# Substitutions in a minibinder against ribosomal protein uL11m

A loop tyrosine, approached by three binder helices at once, is the most distinctive residue of this site on large ribosomal subunit protein uL11m from Mesangiospermae. The binder is a helical miniprotein of 82 residues. All structures and changes in binding described here are computed, and none has been checked by experiment.

Target sequence: MATLKEILTRRPVSATIRLTVPAGGARPAPPVGPALGQYRLNLMAFCKDFNARTQKYKPDTPMAVTITAFKDNTFEFTVKSPSVTWYLKKAAGIESGSSRPGHVVASTLSVKHIYEIAKVKQSDPYCQYMPLESICKSIIGTANSMGIKVLNELE

Starting binder: SEEIIDKMLRLIEKNPEKFEYMLDLFLEIVARSPGGAKDFREGLSPEQRRRLFSEMAREGEKEGLTEEEVEEMLEVFIELLQ

Folding the sequences together gives this model.
């Protein structure tokens, strides 16, 4: 039975491999080496391409990789920036680094931080079609769900 | 509209990472369609919409989402493209 990926690519798929790989840090070692070697994929080609594509991210940023292996032993892959929740936790941690002792204070972020995260997410594969405003709305929704208060700089 | 924003917020609150995953899947489908985002902005036929829903519901079931949740997500995603 054809998978969604097979329908979209019009090529028979032998495997879909999902990995988290640090930006700039793909190597022919676990977990990448065994994952690709299992399907006889060109490991060095992947590492070279992945590292080149992720140069714009800080080293060790956990990138979401989806590799589609085809029955002819070729492959394609997509690289996405970390999840919105990862970015929000990292940004809120930076903000809460100056927390006051003895008080429970909700984590806060400025609208400027939300905007910067949205720009990064918009650069992910296929996300260029979404208006930046729409991405910001979804990130603010995620921040609210996590208990993060979003402040306008002009308060 | 406010109705769509309310739906989005409820869906995100339930599971923000599943919302993001399903959105990524939707955007891949849009990008690989012959007309891209244009096809989705100009409107899908009822058959095309049902087929898209079926494919997303299949993936959503793997993530523990109900068909109702997937239908609401699809409605929100189409609006986010506008």
């Amino acid at each position: 039975m054809a998978t969604l990926k097979e329908i979209l690519t019009r090529r028979p798929v032998s495997a879909t491999i999902r990995l988290t790989v640090p930006a700039g840090g793909a190597r022919p070692a676990p977990p990448v080496g065994p994952a690709l070697g299992q399907y006889r994929l060109n490991l060095m080609a992947f590492c070279k391409d992945f590292n080149a594509r992720t140069q714009k991210y800080k080293p060790d940023t956990p990138m979401a990789v989806t590799i589609t292996a085809f029955k002819d032993n070729t492959f394609e892959f997509t690289v996405k920036s970390p999840s919105v929740t990862w970015y929000l936790k990292k940004a809120a941690g930076i903000e809460s680094g100056s927390s006051r002792p003895g008080h429970v204070v909700a984590s806060t972020l400025s609208v400027k931080h939300i905007y910067e995260i949205a720009k990064v997410k918009q650069s992910d594969p296929y996300c260029q079609y979404m208006p930046l405003e729409s991405i910001c709305k979804s990130i603010i929704g995620t921040a609210n769900s996590m208990g993060i208060k979003v402040l306008n700089e002009l308060e | 509209s406010e109705e769509i924003i309310d739906k989005m917020l409820r869906l995100i609150e339930k599971n923000p990472e599943k919302f993001e995953y399903m959105l990524d899947l939707f955007l891949e489908i849009v990008a690989r369609s012959p007309g891209g985002a244009k096809d989705f902005r100009e409107g899908l036929s009822p058959e095309q919409r049902r087929r898209l829903f079926s494919e997303m519901a299949r993936e959503g079931e793997k993530e523990g989402l109900t068909e109702e949740e997937v239908e609401e997500m699809l409605e929100v995603f189409i609006e986010l493209l506008q």

That tyrosine is target Y129, which lies near Y126, C127 and M130. The site also includes the target's stretch from K80 to T85 and a helical face from S134 to S145. Each mutant is made from, and compared with, the best design so far, called the parent.

## 1. M8L and A37L

Binder M8, in helix 1, rests against target K137 and S138, while A37, in helix 3, touches target Y129. With leucine at both positions, the modelled interface deteriorates sharply. The mutant cannot be placed reliably on the target, and the effects of the two substitutions cannot be separated.

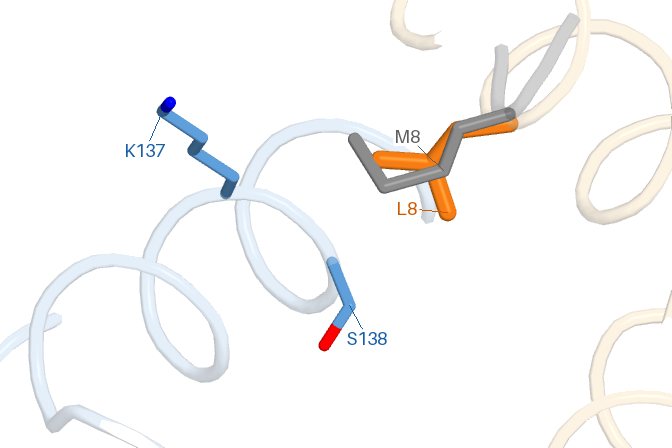
M8L beside target K137 and S138, with the old side chain in gray, the new one in orange and target residues in blue. Dashes in these pictures mark polar contacts in a single prediction; the discussion ignores those that don't recur across predictions.

## 2. L23P and L81Y

Proline replaces helix 2 residue L23, which contacts target M130, and tyrosine replaces helix 5 residue L81, which contacts target Y129. The pair is predicted to destabilize the complex greatly, leaving no dependable binding mode. Proline may break the helix, although the larger ring at position 81 could also contribute.

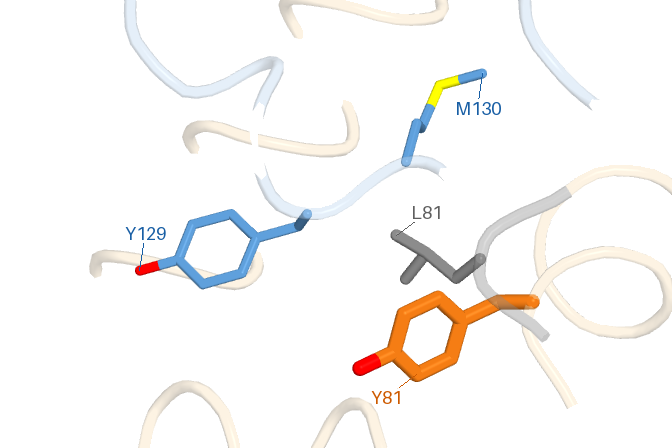
L81Y, with the mutant laid onto the parent's pose, near target Y129 and M130.

## 3. I12H and E17K

Binder I12 lies across target S138, G141 and T142, and binder E17 hydrogen bonds to target T85. Changing them to histidine and lysine makes the modelled interface deteriorate severely, and the binder's position becomes uncertain. A polar ring may fit poorly over the glycine, or the charge reversal may cost the hydrogen bond.

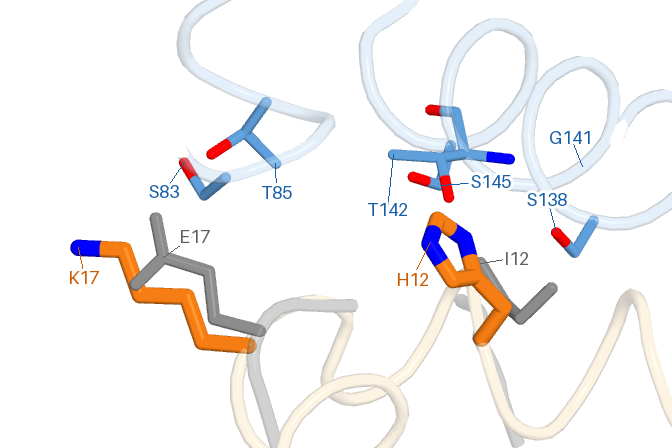
I12H and E17K, overlaid on the parent's pose, with target S83, T85, S138, G141, T142 and S145.

## 4. E13L and L27V

E13, in helix 1, only grazes target S145, whereas L27, in helix 2, nestles among target Y126, C127 and M130. Strong destabilization is predicted when they become leucine and valine. No trustworthy arrangement emerges. The shorter, β-branched valine plausibly underfills the hydrophobic patch, but it is not tested alone.

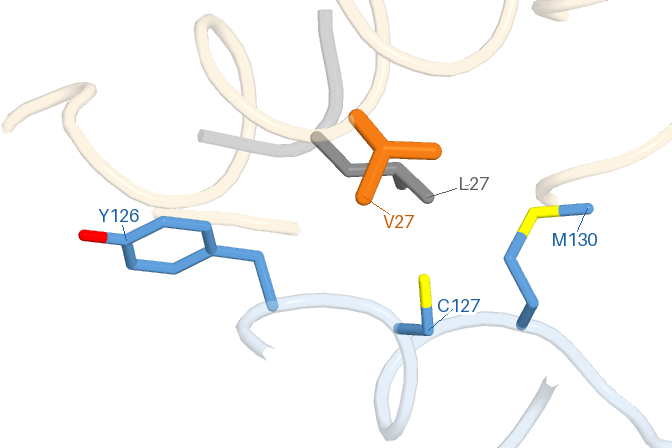
L27V with target Y126, C127 and M130.

## 5. E13Q

This substitution removes the charge from binder E13, in light contact with target S145. The modelled interface is about as good as before. Glutamine settles more fully against the serine, but this peripheral contact seems to be worth little, and the parent stays.

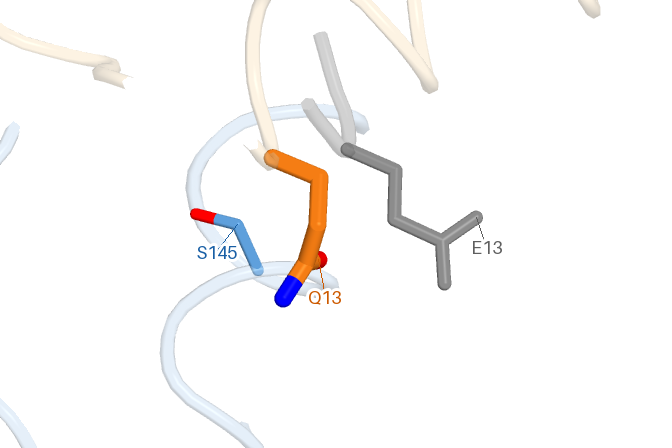
E13Q next to target S145.

## 6. A37P

Proline takes the place of A37, the helix 3 residue touching target Y129. The modelled interface improves, and this mutant becomes the parent. P37 meets the same tyrosine. Proline rings often sit well against aromatic faces, and the restricted backbone may also steady this part of the binder.

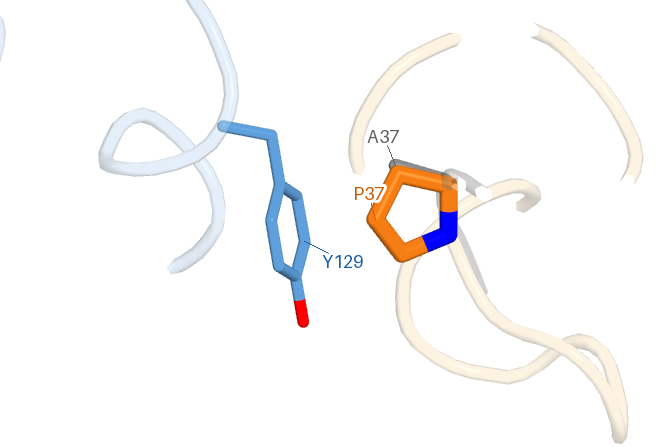
A37P beside target Y129.

## 7. D24P

Binder D24, in helix 2, forms a salt bridge with target K80. Proline here is predicted to destabilize the complex severely. It makes only glancing contact with the lysine, and binder P16 and E17 both lose hold of target T85. Besides removing the charge, a proline within this helix probably distorts the main binding surface.

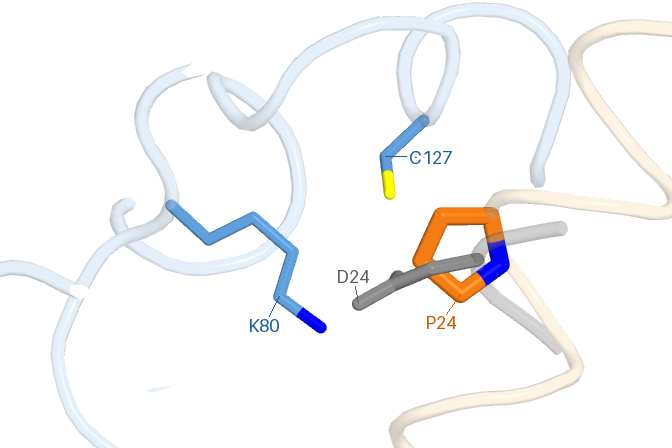
D24P with target K80 and C127.

## 8. Y21R

Helix 2 residue Y21, which leans on target R18, becomes arginine. The modelled interface deteriorates. The new side chain finds no lasting partner, and the salt bridge from binder E63 to target R18 disappears. Repulsion between the two arginines is a likely cause.

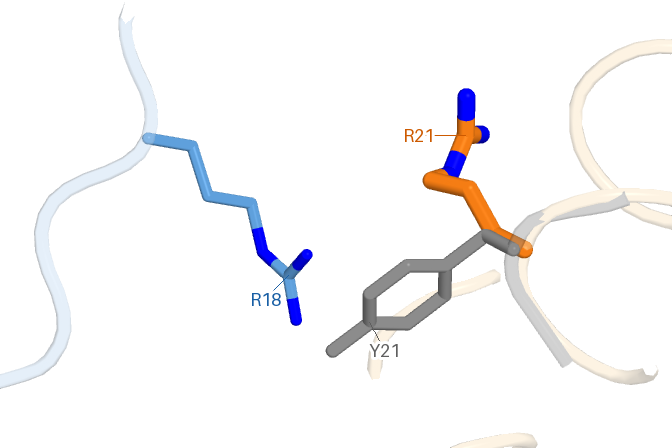
Y21R near target R18.

## 9. E20D

E20, in helix 2, contacts target S83 and V84, hydrogen bonds to the V84 backbone and forms a salt bridge with target K121. Shortening it to aspartate brings a large predicted destabilization, with no well-defined docking. The charge is unchanged, so reach is the likely issue: glutamate may need its extra methylene to engage both backbone and lysine.

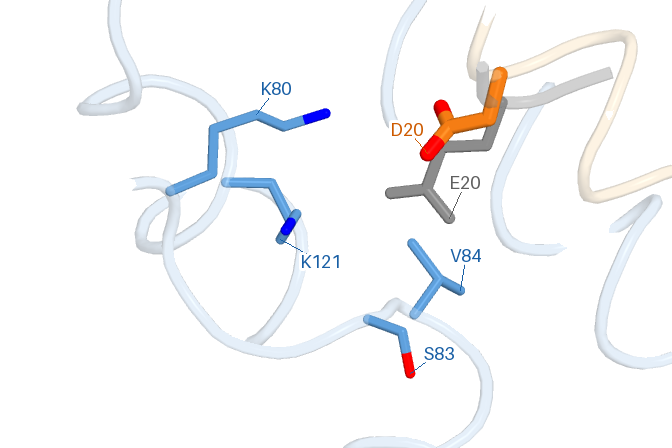
E20D among target K80, S83, V84 and K121.

## 10. L80M

Binder L80, in helix 5, sits against target M130 and S134, and its backbone hydrogen bonds to the serine. Methionine is predicted to stabilize the complex and is carried forward along with P37. The partners stay the same, so the contacts alone do not explain the gain. A flexible, unbranched chain may simply follow this surface more closely.

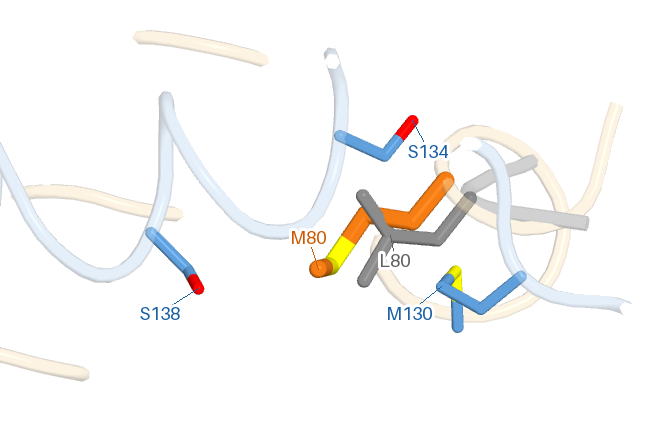
L80M with target M130, S134 and S138.

## 11. E20N and M80Q

Amides replace binder E20, the partner of target S83, V84 and K121, and binder M80, which covers target M130 and S134. The modelled interface deteriorates greatly, and no convincing bound structure remains. Asparagine shares aspartate's short reach and also lacks the charge, while glutamine puts a polar group beside the target's methionine. Either or both could be responsible.

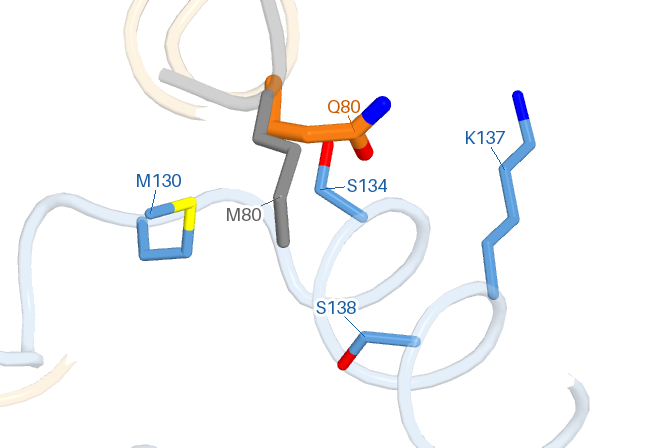
M80Q, superimposed on the parent's pose, with target M130, S134, K137 and S138.

## 12. E20D and L27F

Aspartate again replaces binder E20 opposite target V84 and K121, and phenylalanine replaces binder L27 among target Y126, C127 and M130. Together they are predicted to destabilize the complex strongly, and the binding geometry is unresolved. E20D did much the same alone, so little can be inferred about phenylalanine except that it does not compensate.

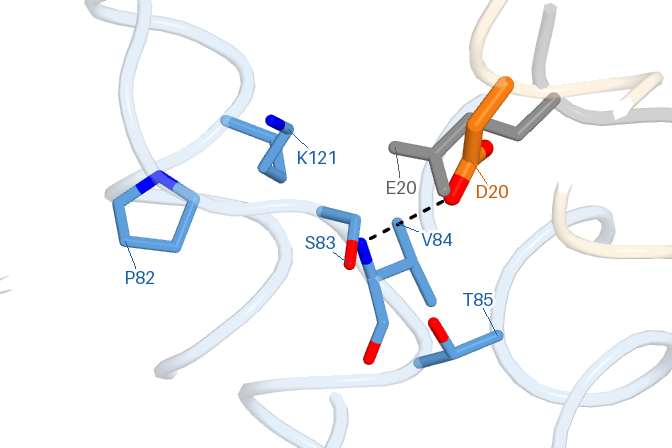
E20D with target P82, S83, V84, T85 and K121.

## 13. E13D

Binder E13, at the fringe of target S145, is shortened to aspartate. Predicted stability is essentially unchanged, and the parent is retained. D13 likewise just brushes the serine. Taken with E13Q, this suggests that neither charge nor exact length matters much here.

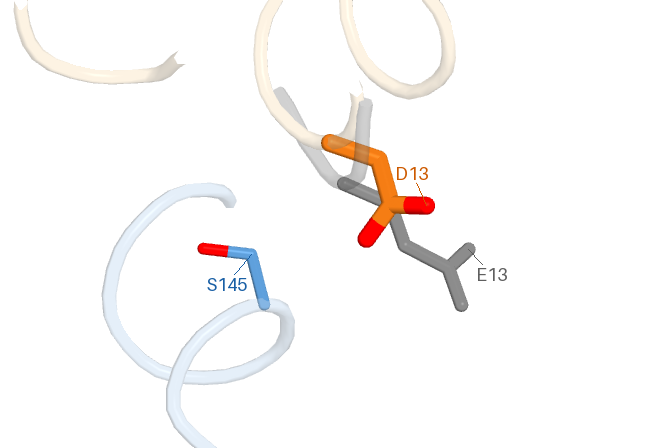
E13D next to target S145.

## 14. A31F

A31, a small helix 2 residue touching target Y126, becomes phenylalanine. The modelled interface holds about level, so the substitution is not kept. The ring reaches both target Y126 and Y129, binder R32 gains a salt bridge to target E76 and contact with Y126, and binder L81 settles against target M130. Why these additions bring no net benefit is unclear.

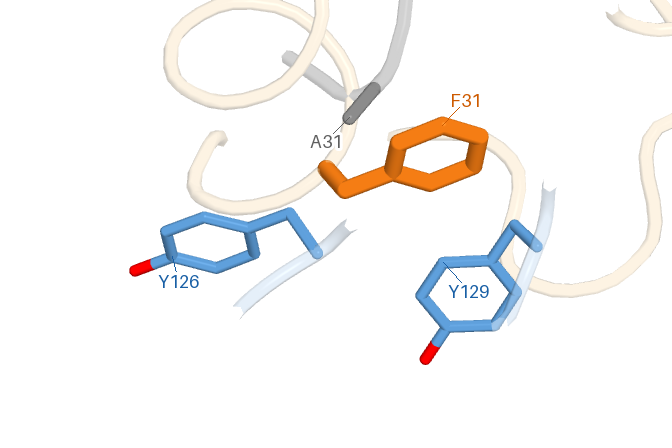
A31F with target Y126 and Y129.

## 15. P16M

Methionine is substituted for P16, which sits early in helix 2 against target T85. The modelled interface deteriorates drastically, and the binder has no reliable placement. Proline's compact ring may both fit this spot and set up the start of the helix in a way that a long, flexible chain cannot.

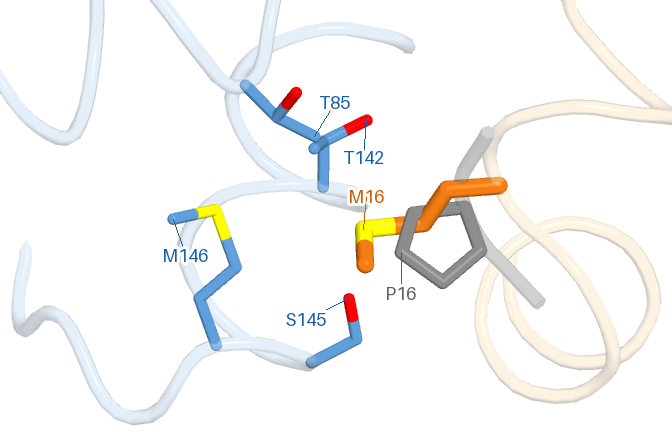
P16M near target T85, T142, S145 and M146.

## 16. L81F

In the parent, binder L81 lightly touches target Y129, M130 and P131. Phenylalanine is predicted to destabilize the complex by a wide margin. It rests on target Y129, but binder L27 loses target Y126 and C127, and binder Y21 loses a hydrogen bond to target R18. Accommodating the ring may push helix 2 out of position.

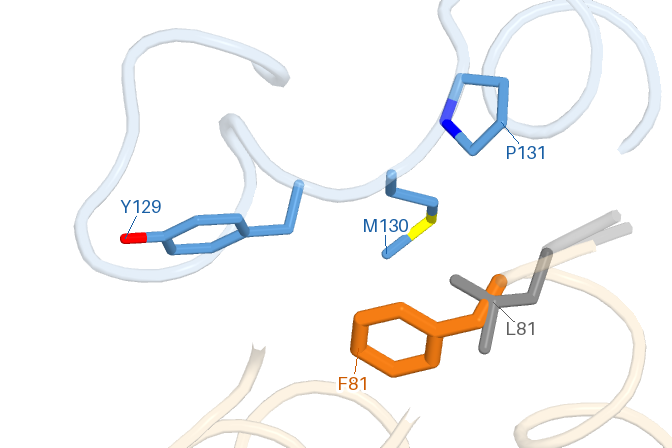
L81F with target Y129, M130 and P131.

## 17. F19W and I29L

Two helix 2 residues change: F19, which skims target S138, becomes tryptophan, and I29, which has no consistent target contact in the parent, becomes leucine. The modelled interface improves, and both substitutions pass into the new parent.

W19 hydrogen bonds to target S138, and L29 faintly contacts target L4 and L8. Binder L27 and V30 now lie against target Y129, with L27 adding a hydrogen bond from its backbone, while binder M8 loses contact with target S138. The indole NH, a donor that phenylalanine lacks, offers a plausible explanation, but neither substitution is tested separately.

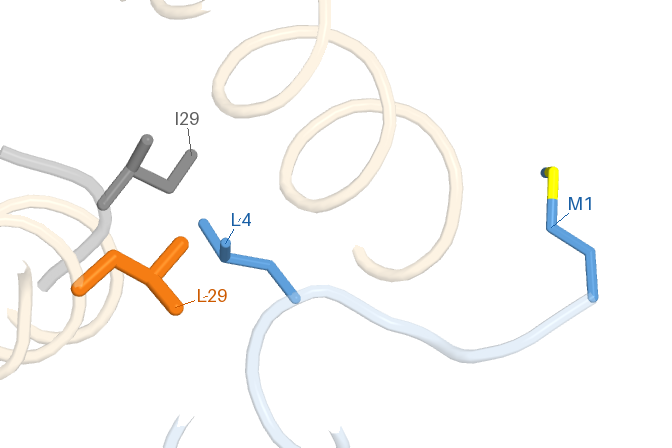
I29L near target M1 and L4.

## 18. E28W

Helix 2 residue E28 forms a salt bridge with target K5 and lies against target Y126. With tryptophan there, the complex is predicted to be destabilized. W28 still meets Y126, but the salt bridge is gone and binder R32 comes close to the like-charged target R10. Binder L27 also lets go of target Y129, and binder R58 of target T3. Extra aromatic surface apparently cannot replace the charge pair.

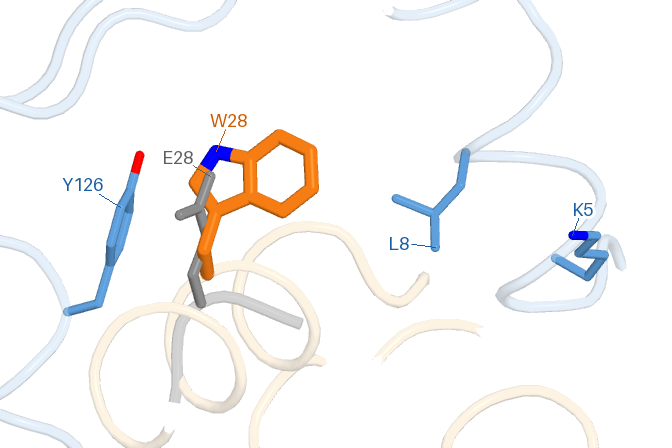
E28W with target K5, L8 and Y126.

## 19. L81H

Binder L81, now resting on target Y129 and M130, becomes histidine. The modelled interface deteriorates, and the parent stands. H81 keeps only the M130 contact, and binder L27 and V30 lose their interactions with target Y129. As with phenylalanine, a rigid ring here seems to disturb how helix 2 meets the target loop.

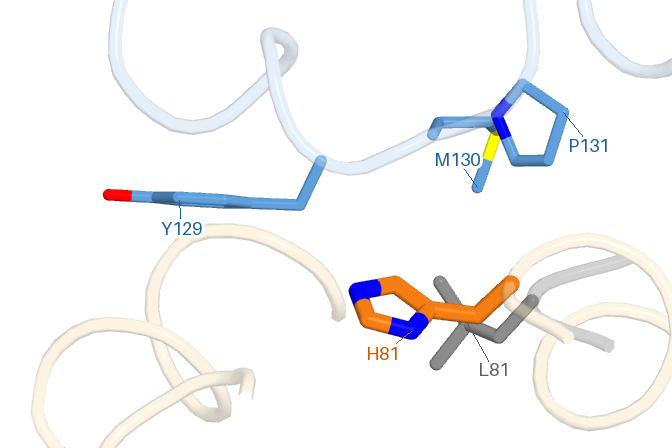
L81H with target Y129, M130 and P131.

## The best design

Mutant 17 is the best overall, carrying F19W, I29L, A37P and L80M. Its modelled interface is greatly improved over that of the starting binder, and its placement is predicted with confidence.

Final binder: SEEIIDKMLRLIEKNPEKWEYMLDLFLELVARSPGGPKDFREGLSPEQRRRLFSEMAREGEKEGLTEEEVEEMLEVFIEMLQ

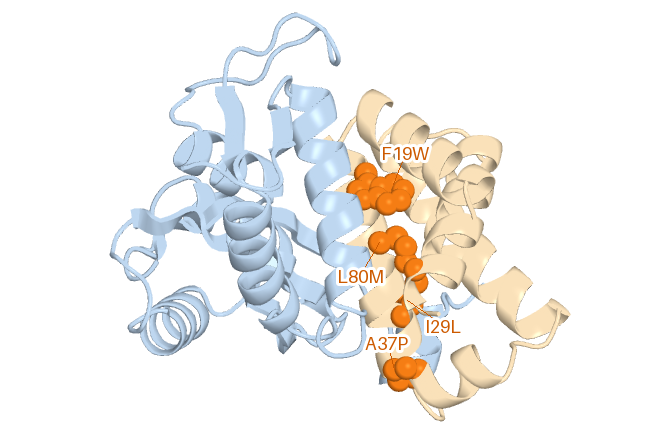
The whole final complex, with the target in pale blue, the binder in pale orange and side chains that differ from the start as orange spheres.

## What this target wants from a binder

The predictions favor an unbroken helix 2 that presents acidic side chains to the target's lysines. The clearest case is glutamate at binder position 20, long enough to reach both target K121 and the V84 backbone. Binder D24 belongs beside target K80, and E28 beside target K5. Opposite target R18, tyrosine at position 21 is preferred to a positive charge.

Around target Y126, Y129 and M130, the models favor nonpolar, nonaromatic side chains: proline at binder position 37, methionine at 80 and leucine at 81. Binder L27 fills this patch too, and I12 covers target G141, though both were changed only in pairs. Tryptophan at 19, bonded to target S138, is favored in combination with leucine at 29.

The changes to avoid, according to the predictions, are a shorter side chain at binder position 20, tryptophan in place of the acid at 28, and aromatic rings at 81. Proline depends on its setting, being favored at 16 and 37 but disfavored at 24, in the middle of helix 2. Position 13 accepts glutamine or aspartate and position 31 accepts phenylalanine, all without predicted gain.